A helical minibinder for a Uma2 family endonuclease

We start with a 76-residue minibinder that lays its second and third helices against a Uma2 family endonuclease from Chloroflexota. All structures and outcomes here are computational predictions, with nothing measured by experiment.

The target: MVDTLTTQMTAAEFFELPETNQPTQLIDGELIVAASPIPYHQELSGNFFIGVKGIIPNGKVYFSPLDLYLDDANVPQPDLIWVAADGRCLITPKRFEGPPELIIEILSPGTARVDKIRKYRLYERHGVSEYWIVNAEERYVEVFTLVDGRYSLYGVFDEETPLTSPRLGATLDLKAIFT

The starting design: MTKAELEELKRLDRRLEAFFKKYGYDGEPGIENLDFSPKEAHDHIKERANDDDWLAFGRDLSKFRRLKRKYLKALQ

Folding the sequences together gives this model.
């Protein structure tokens, strides 16, 4: 269960919080503290990192923990990002700033509302070109692409249907990912 | 395709049809309807639904697309 705070927090205040072992992020001014990921979530993160790194046309792939500064009320901690060489996301000594070209979120128990509603809207309005929502339990990936400033469902892919990514210009075999 | 998967596909077909009626989308999901546009349905519902219905519709649509593809492949 996500613990909802009644007080709005800014990114500046968020960055001044003491370091913690729990995953934390700031979404619409709300501090969200999550449980540590289960082993399968970590396994999927690693498999996606390897798979995506093998198909990016340029730039670099990063994985959580990482802070993505988007605005004064929003510092999400996405599971994976691709920072394109010619993209808008800046790599600073302490954090990432601005929208990456690809964000991948791997659903954990209880995170569906945050990932499918709040982060979806956040990434959409900030112009993240492509957003993947990974359903670990049912072993499929929803790919959303930005069309005229709005996300549209590009496709749903699984172990029997290789993932195609318009922004990467490549295909990813999900059998190797959902081992 | 298992019997259980086929029954789930049929159940999702009815649930999607109910969402289309509720939000005024002029289309049919249809298990064998090759003219169904999941993108257009998704975009139409997303702009009109409350958050709970958006979550439910999105989940149902994604499962429907996956199972429908499996069903149509099995007919080949």

Every target residue we meet is numbered above 100, so lower numbers belong to the binder. On helix 2, Lys39, His42 and Asp43 sit along the target strand bearing Ser152 and Leu153, while Lys46 reaches Tyr120 and Glu124. Helix 3 brings Asp51, Asp52, Trp54 and Leu55 against a target helix rich in positive charge. It then crosses Tyr140 and Val156, with Lys63, Arg66 and Arg69 reaching into acidic loops. Each trial alters the running best, which for now is this design.

The first trial, D43V, ranks lower than the start. The binder's Asp43 rests against the target's Ser152 and hydrogen bonds to it, whereas valine keeps no stable contact. Its side chain cannot form that bond, which probably accounts for the drop.

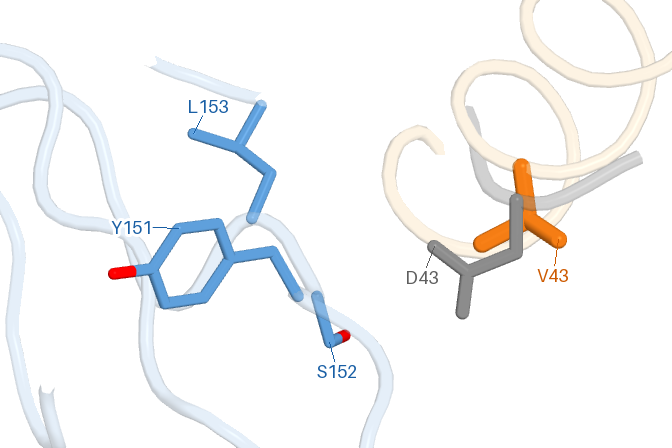
D43V beside Tyr151, Ser152 and Leu153, with the old side chain in gray, the new one in orange and target residues in blue. Here and below, any dashes link polar atoms that lie close in one sampled model; the description keeps to bonds found in a majority of the models.

K46G is computed to be strongly unfavorable. Lys46 lies against the target's Tyr120, hydrogen bonds to it and to the backbone of Tyr151, and forms a salt bridge with Glu124. With glycine, the binder cannot be placed reliably. Those interactions seem to outweigh any repulsion from nearby Arg150, and glycine may also loosen the helix.

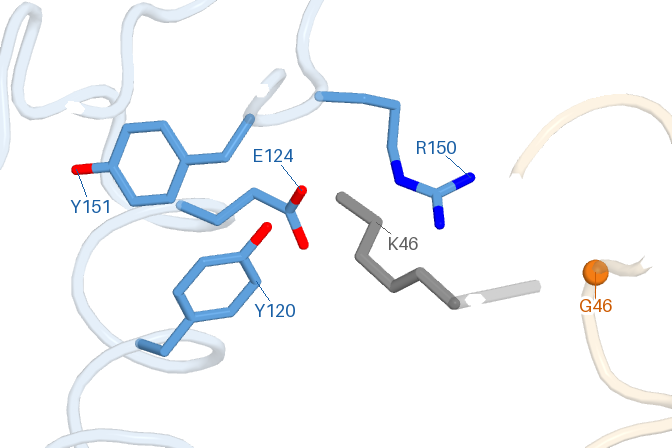
K46G, overlaid on the earlier pose, among target residues Tyr120, Glu124, Arg150 and Tyr151.

On helix 3, D51H ranks far lower. Asp51 forms salt bridges with the target's Arg113 and Arg121, and the histidine variant finds no dependable position. A larger, mostly neutral ring is presumably a poor substitute for a carboxylate among arginines.

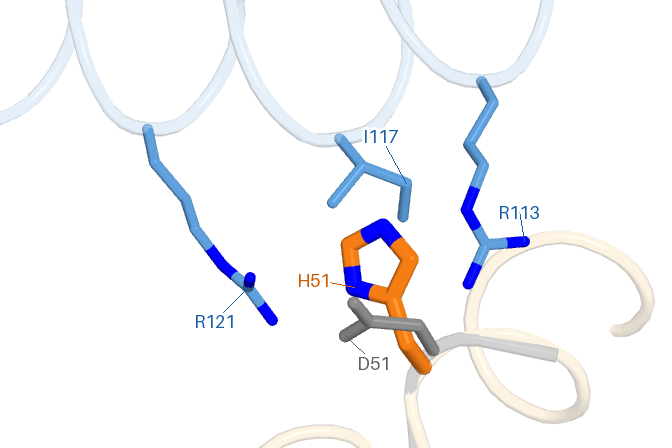
D51H, overlaid on the earlier pose, near target residues Arg113, Ile117 and Arg121.

The pair R66E+K73M also ranks far below the start. Arg66 pairs with the target's Glu138 and leans on Tyr140 and Asp158, while Lys73 only grazes Glu160. The variant's placement is too uncertain to give new contacts. Repulsion between Glu66 and the acidic loops is plausible, although this trial cannot separate the two mutations.

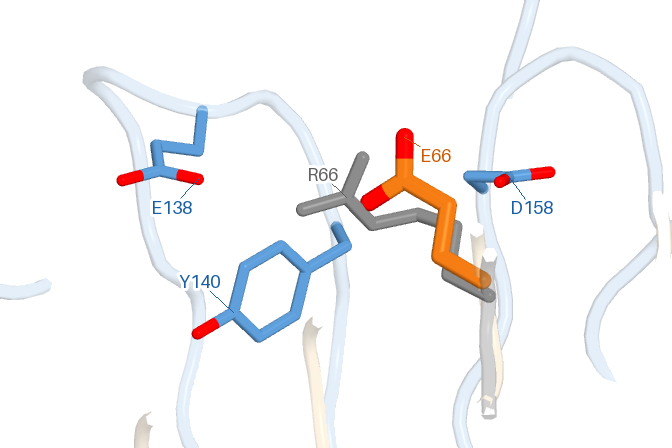
R66E, overlaid on the earlier pose, with target residues Glu138, Tyr140 and Asp158.

R66V ranks higher and becomes the running best. Valine gives up the salt bridge to the target's Glu138 and the contact with Asp158, keeping only the packing against Tyr140. So that bridge is dispensable. A compact nonpolar group may suit the aromatic ring better than a long, flexible arginine, but the contacts alone do not explain the gain.

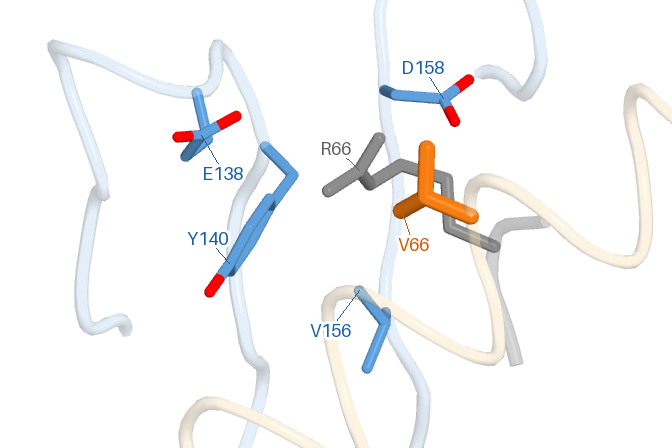
R66V with target residues Glu138, Tyr140, Val156 and Asp158.

With Val66 carried forward, K39Y+K63R is computed to be unfavorable. Position 39 trades a hydrogen bond to the target's Ser152 for packing against Ser152 and Leu153. Lys63 has a salt bridge to Glu138, which arginine only brushes, and farther along the binder's Arg69 loses a bridge to Asp158. The added packing apparently does not repay the polar losses, though either mutation could be responsible.

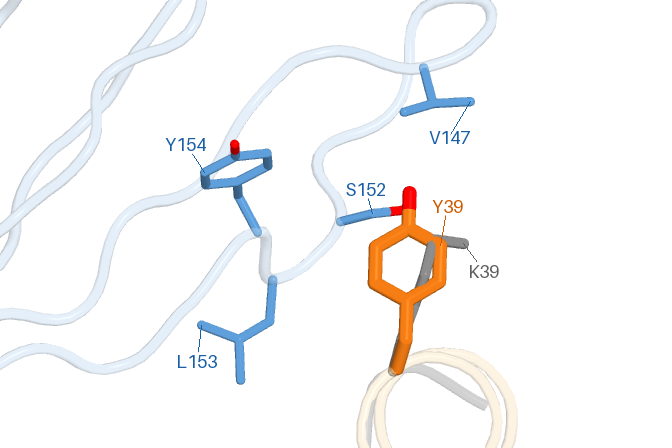
K39Y beside target residues Ser152, Leu153 and Tyr154.

Next is L55E, which ranks lower than the running best. Leu55 nestles against the target's Ala112, Arg113 and Lys116. Glutamate touches only Arg113, making a salt bridge, and the binder's Trp54 gains contact with Tyr120. In this setting the new charge pair seems to be worth less than leucine's broader coverage of the target helix.

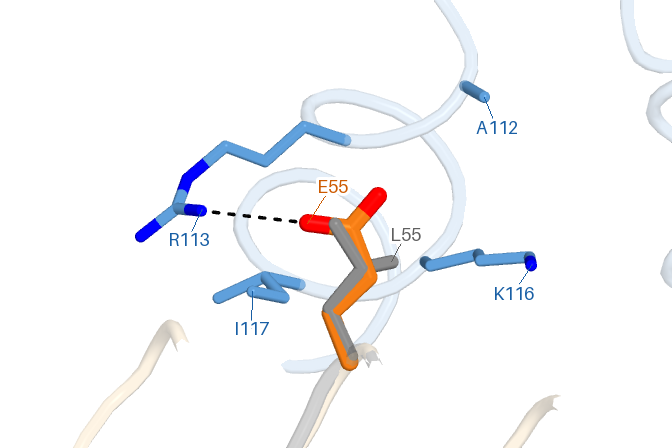
L55E against target residues Ala112, Arg113, Lys116 and Ile117.

D51W is computed to be highly unfavorable. In the running best, Asp51 touches the target's Ile117 and pairs with Arg121. Tryptophan leaves no trustworthy arrangement of the complex. As with histidine, the likely trouble is lost charge, perhaps compounded by bulk.

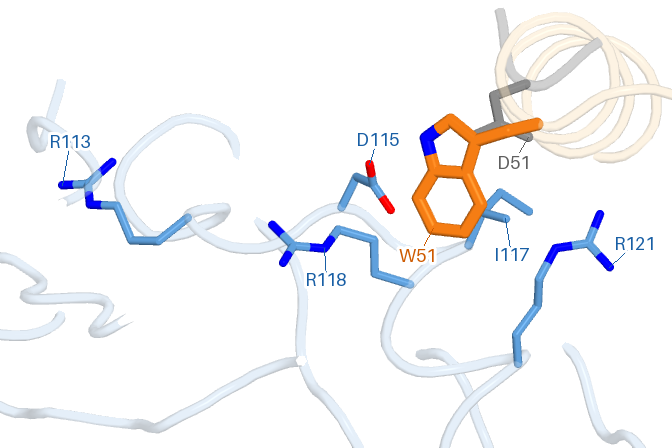
D51W among target residues Arg113, Ile117, Arg118 and Arg121.

Back on helix 2, H42T+D43I ranks much lower. His42 lies against the target's Phe144 and Leu153, while Asp43 at this stage only skims Tyr151 and Ser152. The doubly mutated binder has no well-defined placement. Losing the ring or the carboxylate could matter, as could putting two beta-branched residues side by side in a helix.

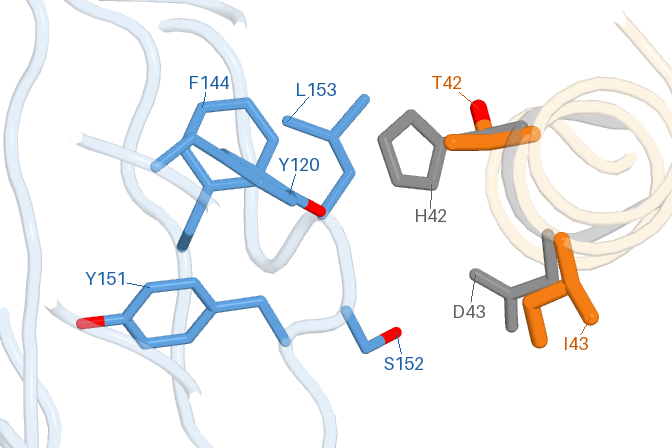
H42T+D43I, overlaid on the earlier pose, with target residues Phe144, Tyr151, Ser152 and Leu153.

D43Y on its own ranks far lower too, and the prediction cannot settle where the binder sits. Aspartate's faint contact with the target's Tyr151 and Ser152 hardly explains so large an effect. Perhaps a big aromatic ring is hard to accommodate beside this strand.

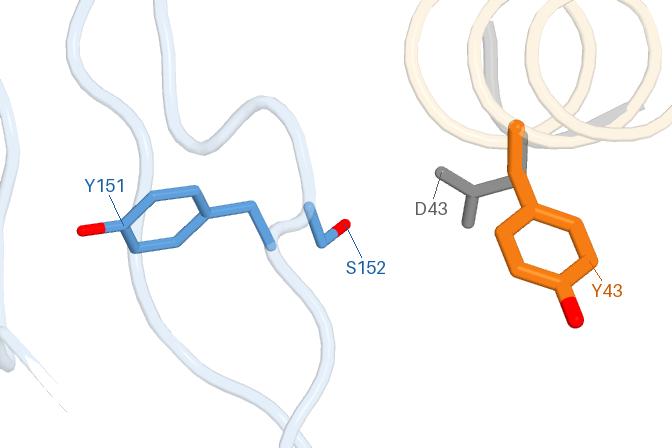
D43Y, overlaid on the earlier pose, next to target residues Tyr151 and Ser152.

E8R+W54F is computed to be strongly favorable, and both mutations join Val66 in the running best. On helix 1, Glu8 has no lasting contact with the target, but arginine reaches Glu138 and forms a salt bridge. At position 54, tryptophan touches Ile117, while the smaller phenylalanine lies against both Ile117 and Tyr120. A complementary charge and a better seated ring are both reasonable explanations, and we cannot divide the credit between them.

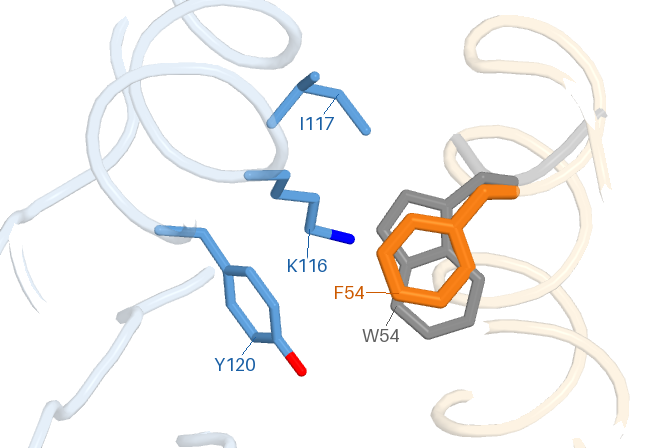
W54F with target residues Lys116, Ile117 and Tyr120.

Against that design, D51Q+S62Y ranks far lower. Gln51 touches the target's Val114 and Ile117 but lacks aspartate's bridge to Arg121. Ser62 fits among Tyr140, Glu142 and Val156 with a hydrogen bond to Glu142, whereas tyrosine bonds to Asp158 instead. The whole binder shifts. His42 and Asp43 pick up new contacts, but Arg8 loses Glu138, Arg65 loses Val156 and Val66 loses Tyr140. Extra bulk at 62, missing charge at 51, or both may drive the movement.

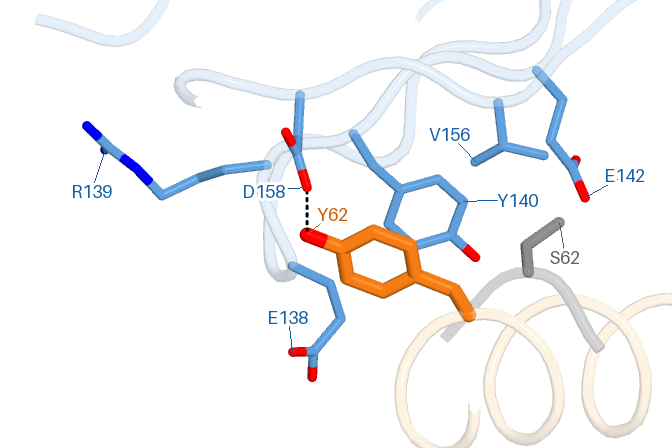
S62Y among target residues Tyr140, Glu142, Val156 and Asp158.

L55F leaves the ranking essentially unchanged, so leucine stays. Phenylalanine keeps the contacts with the target's Ala112, Arg113 and Lys116 and adds Ile117. There appears to be room for a larger hydrophobic group here, but little reward for supplying one.

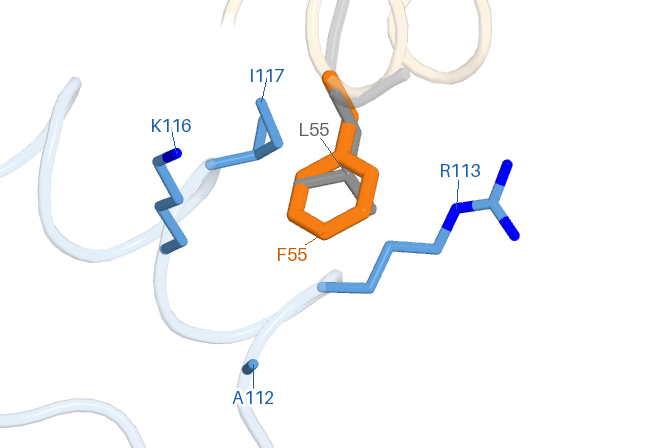
L55F against target residues Ala112, Arg113, Lys116 and Ile117.

K39F+H42F is computed to be very unfavorable. Phe39 leans on the target's Leu153, which lysine only grazes, and Phe42 meets Phe144 and Leu153 just as histidine does. The losses appear elsewhere: the binder's Asp43 drops its hydrogen bond to Ser152, and Leu55 parts from Arg113. The two rings may disturb how the binder is seated, though neither can be singled out.

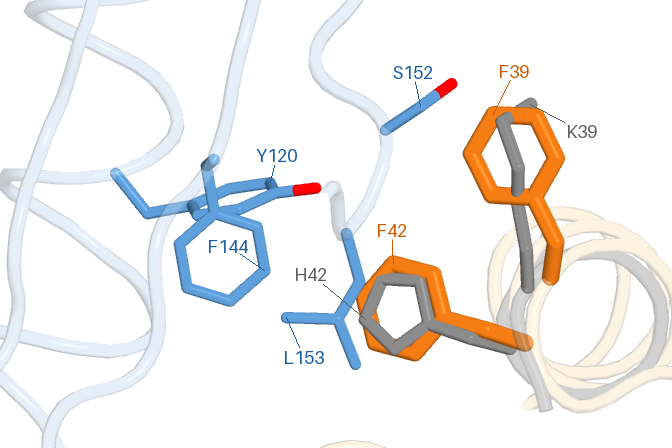
K39F+H42F with target residues Tyr120, Phe144, Ser152 and Leu153.

D43S ranks far below the running best. Aspartate's hydrogen bond to the target's Ser152 disappears and serine holds no steady contact, although the binder's Lys39 now rests on Leu153. Being small and polar is evidently not enough. Together with valine and tyrosine, this suggests that the site favors the reach and hydrogen bonding of the carboxylate.

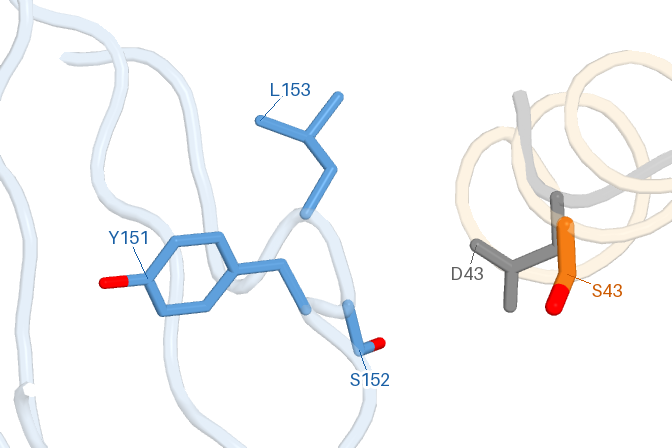
D43S beside target residues Tyr151, Ser152 and Leu153.

With D51I+R69T, the design ranks much lower and its docking becomes uncertain. Isoleucine cannot replace Asp51's salt bridge to the target's Arg121. Arg69 pairs with Asp158 and hydrogen bonds to Thr161 and the backbone of Val156, a network that threonine is probably too short to span. Both ends of helix 3's footprint change together, so their separate costs are unknown.

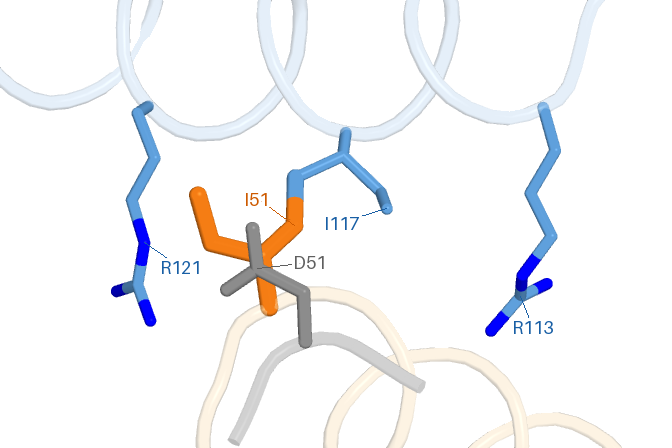
D51I near target residues Arg113, Ile117 and Arg121.

R65I is computed to be favorable and enters the running best. Both side chains lie against the target's Val156, but isoleucine offers that nonpolar residue a compact, uncharged partner. Helix 2 also adjusts: His42 gains a hydrogen bond to Tyr120 as Lys46 loses its own, and His42 and Asp43 both settle against Ser152. The benefit could come from the local match or from this rearrangement.

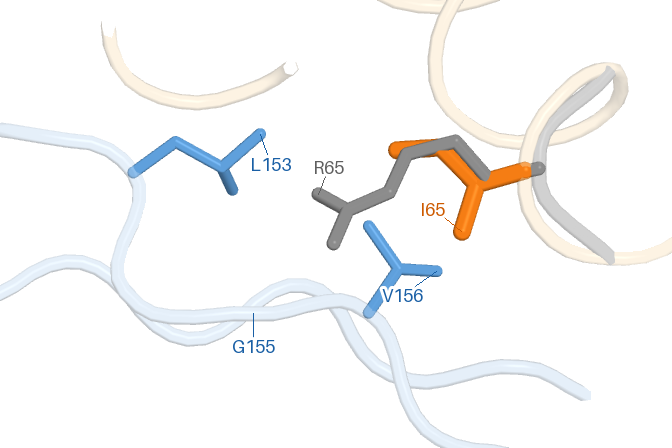
R65I with target residues Leu153, Gly155 and Val156.

L55E, tried on this newer background, ranks about level with the running best and is not kept. Glutamate gives up leucine's contact with the target's Ala112 and again pairs with Arg113, but now it also lies along Lys116 and Ile117. That wider packing may be why a mutation that was unfavorable earlier is neutral here.

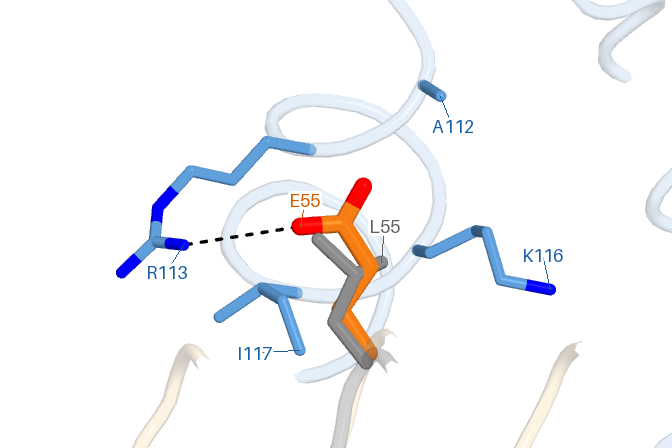
L55E beside target residues Ala112, Arg113, Lys116 and Ile117.

The best design overall carries E8R+W54F+R65I+R66V. It ranks far higher than the start, and its interface is predicted with confidence.

Its sequence: MTKAELERLKRLDRRLEAFFKKYGYDGEPGIENLDFSPKEAHDHIKERANDDDFLAFGRDLSKFIVLKRKYLKALQ

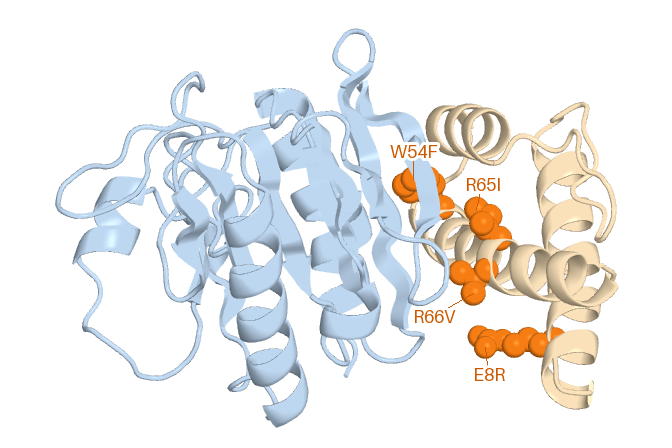
The whole final complex, with the target in pale blue, the binder in pale orange and the side chains that differ from the start as orange spheres.

So what does this target want from a binder? Facing its basic helix, the predictions favor aspartate at 51 to pair with Arg121, and every variant that replaces it ranks far lower. Asp52 pairs with Arg113 next door, though no trial tests it. The predictions also favor phenylalanine at 54, against Ile117 and Tyr120, together with arginine at 8 for Glu138, two choices assessed only as a pair. Position 55 is more forgiving, accepting leucine, phenylalanine or, depending on the background, glutamate.

Along the target's strands, the modelled interface rests on His42 against Phe144 and Leu153, Asp43 at Ser152, and Lys46 between the Tyr151 backbone and Glu124 on the neighboring helix. Compact hydrophobic residues are favored at 65 and 66, facing Val156 and Tyr140. The best design also keeps a small serine at 62 for Glu142, lysines at 39 and 63, and a long arginine at 69 for Asp158 and Thr161, although these, like His42, are varied only in combinations.

The predictions argue against replacing either Asp43 or Asp51 and against stripping the side chain from 46. Less certainly, they warn against aromatic bulk at 39 or 62 and an acid at 66. Overall they favor a binder that keeps its well-placed polar side chains and covers the target's nonpolar patches with hydrophobic groups of modest size.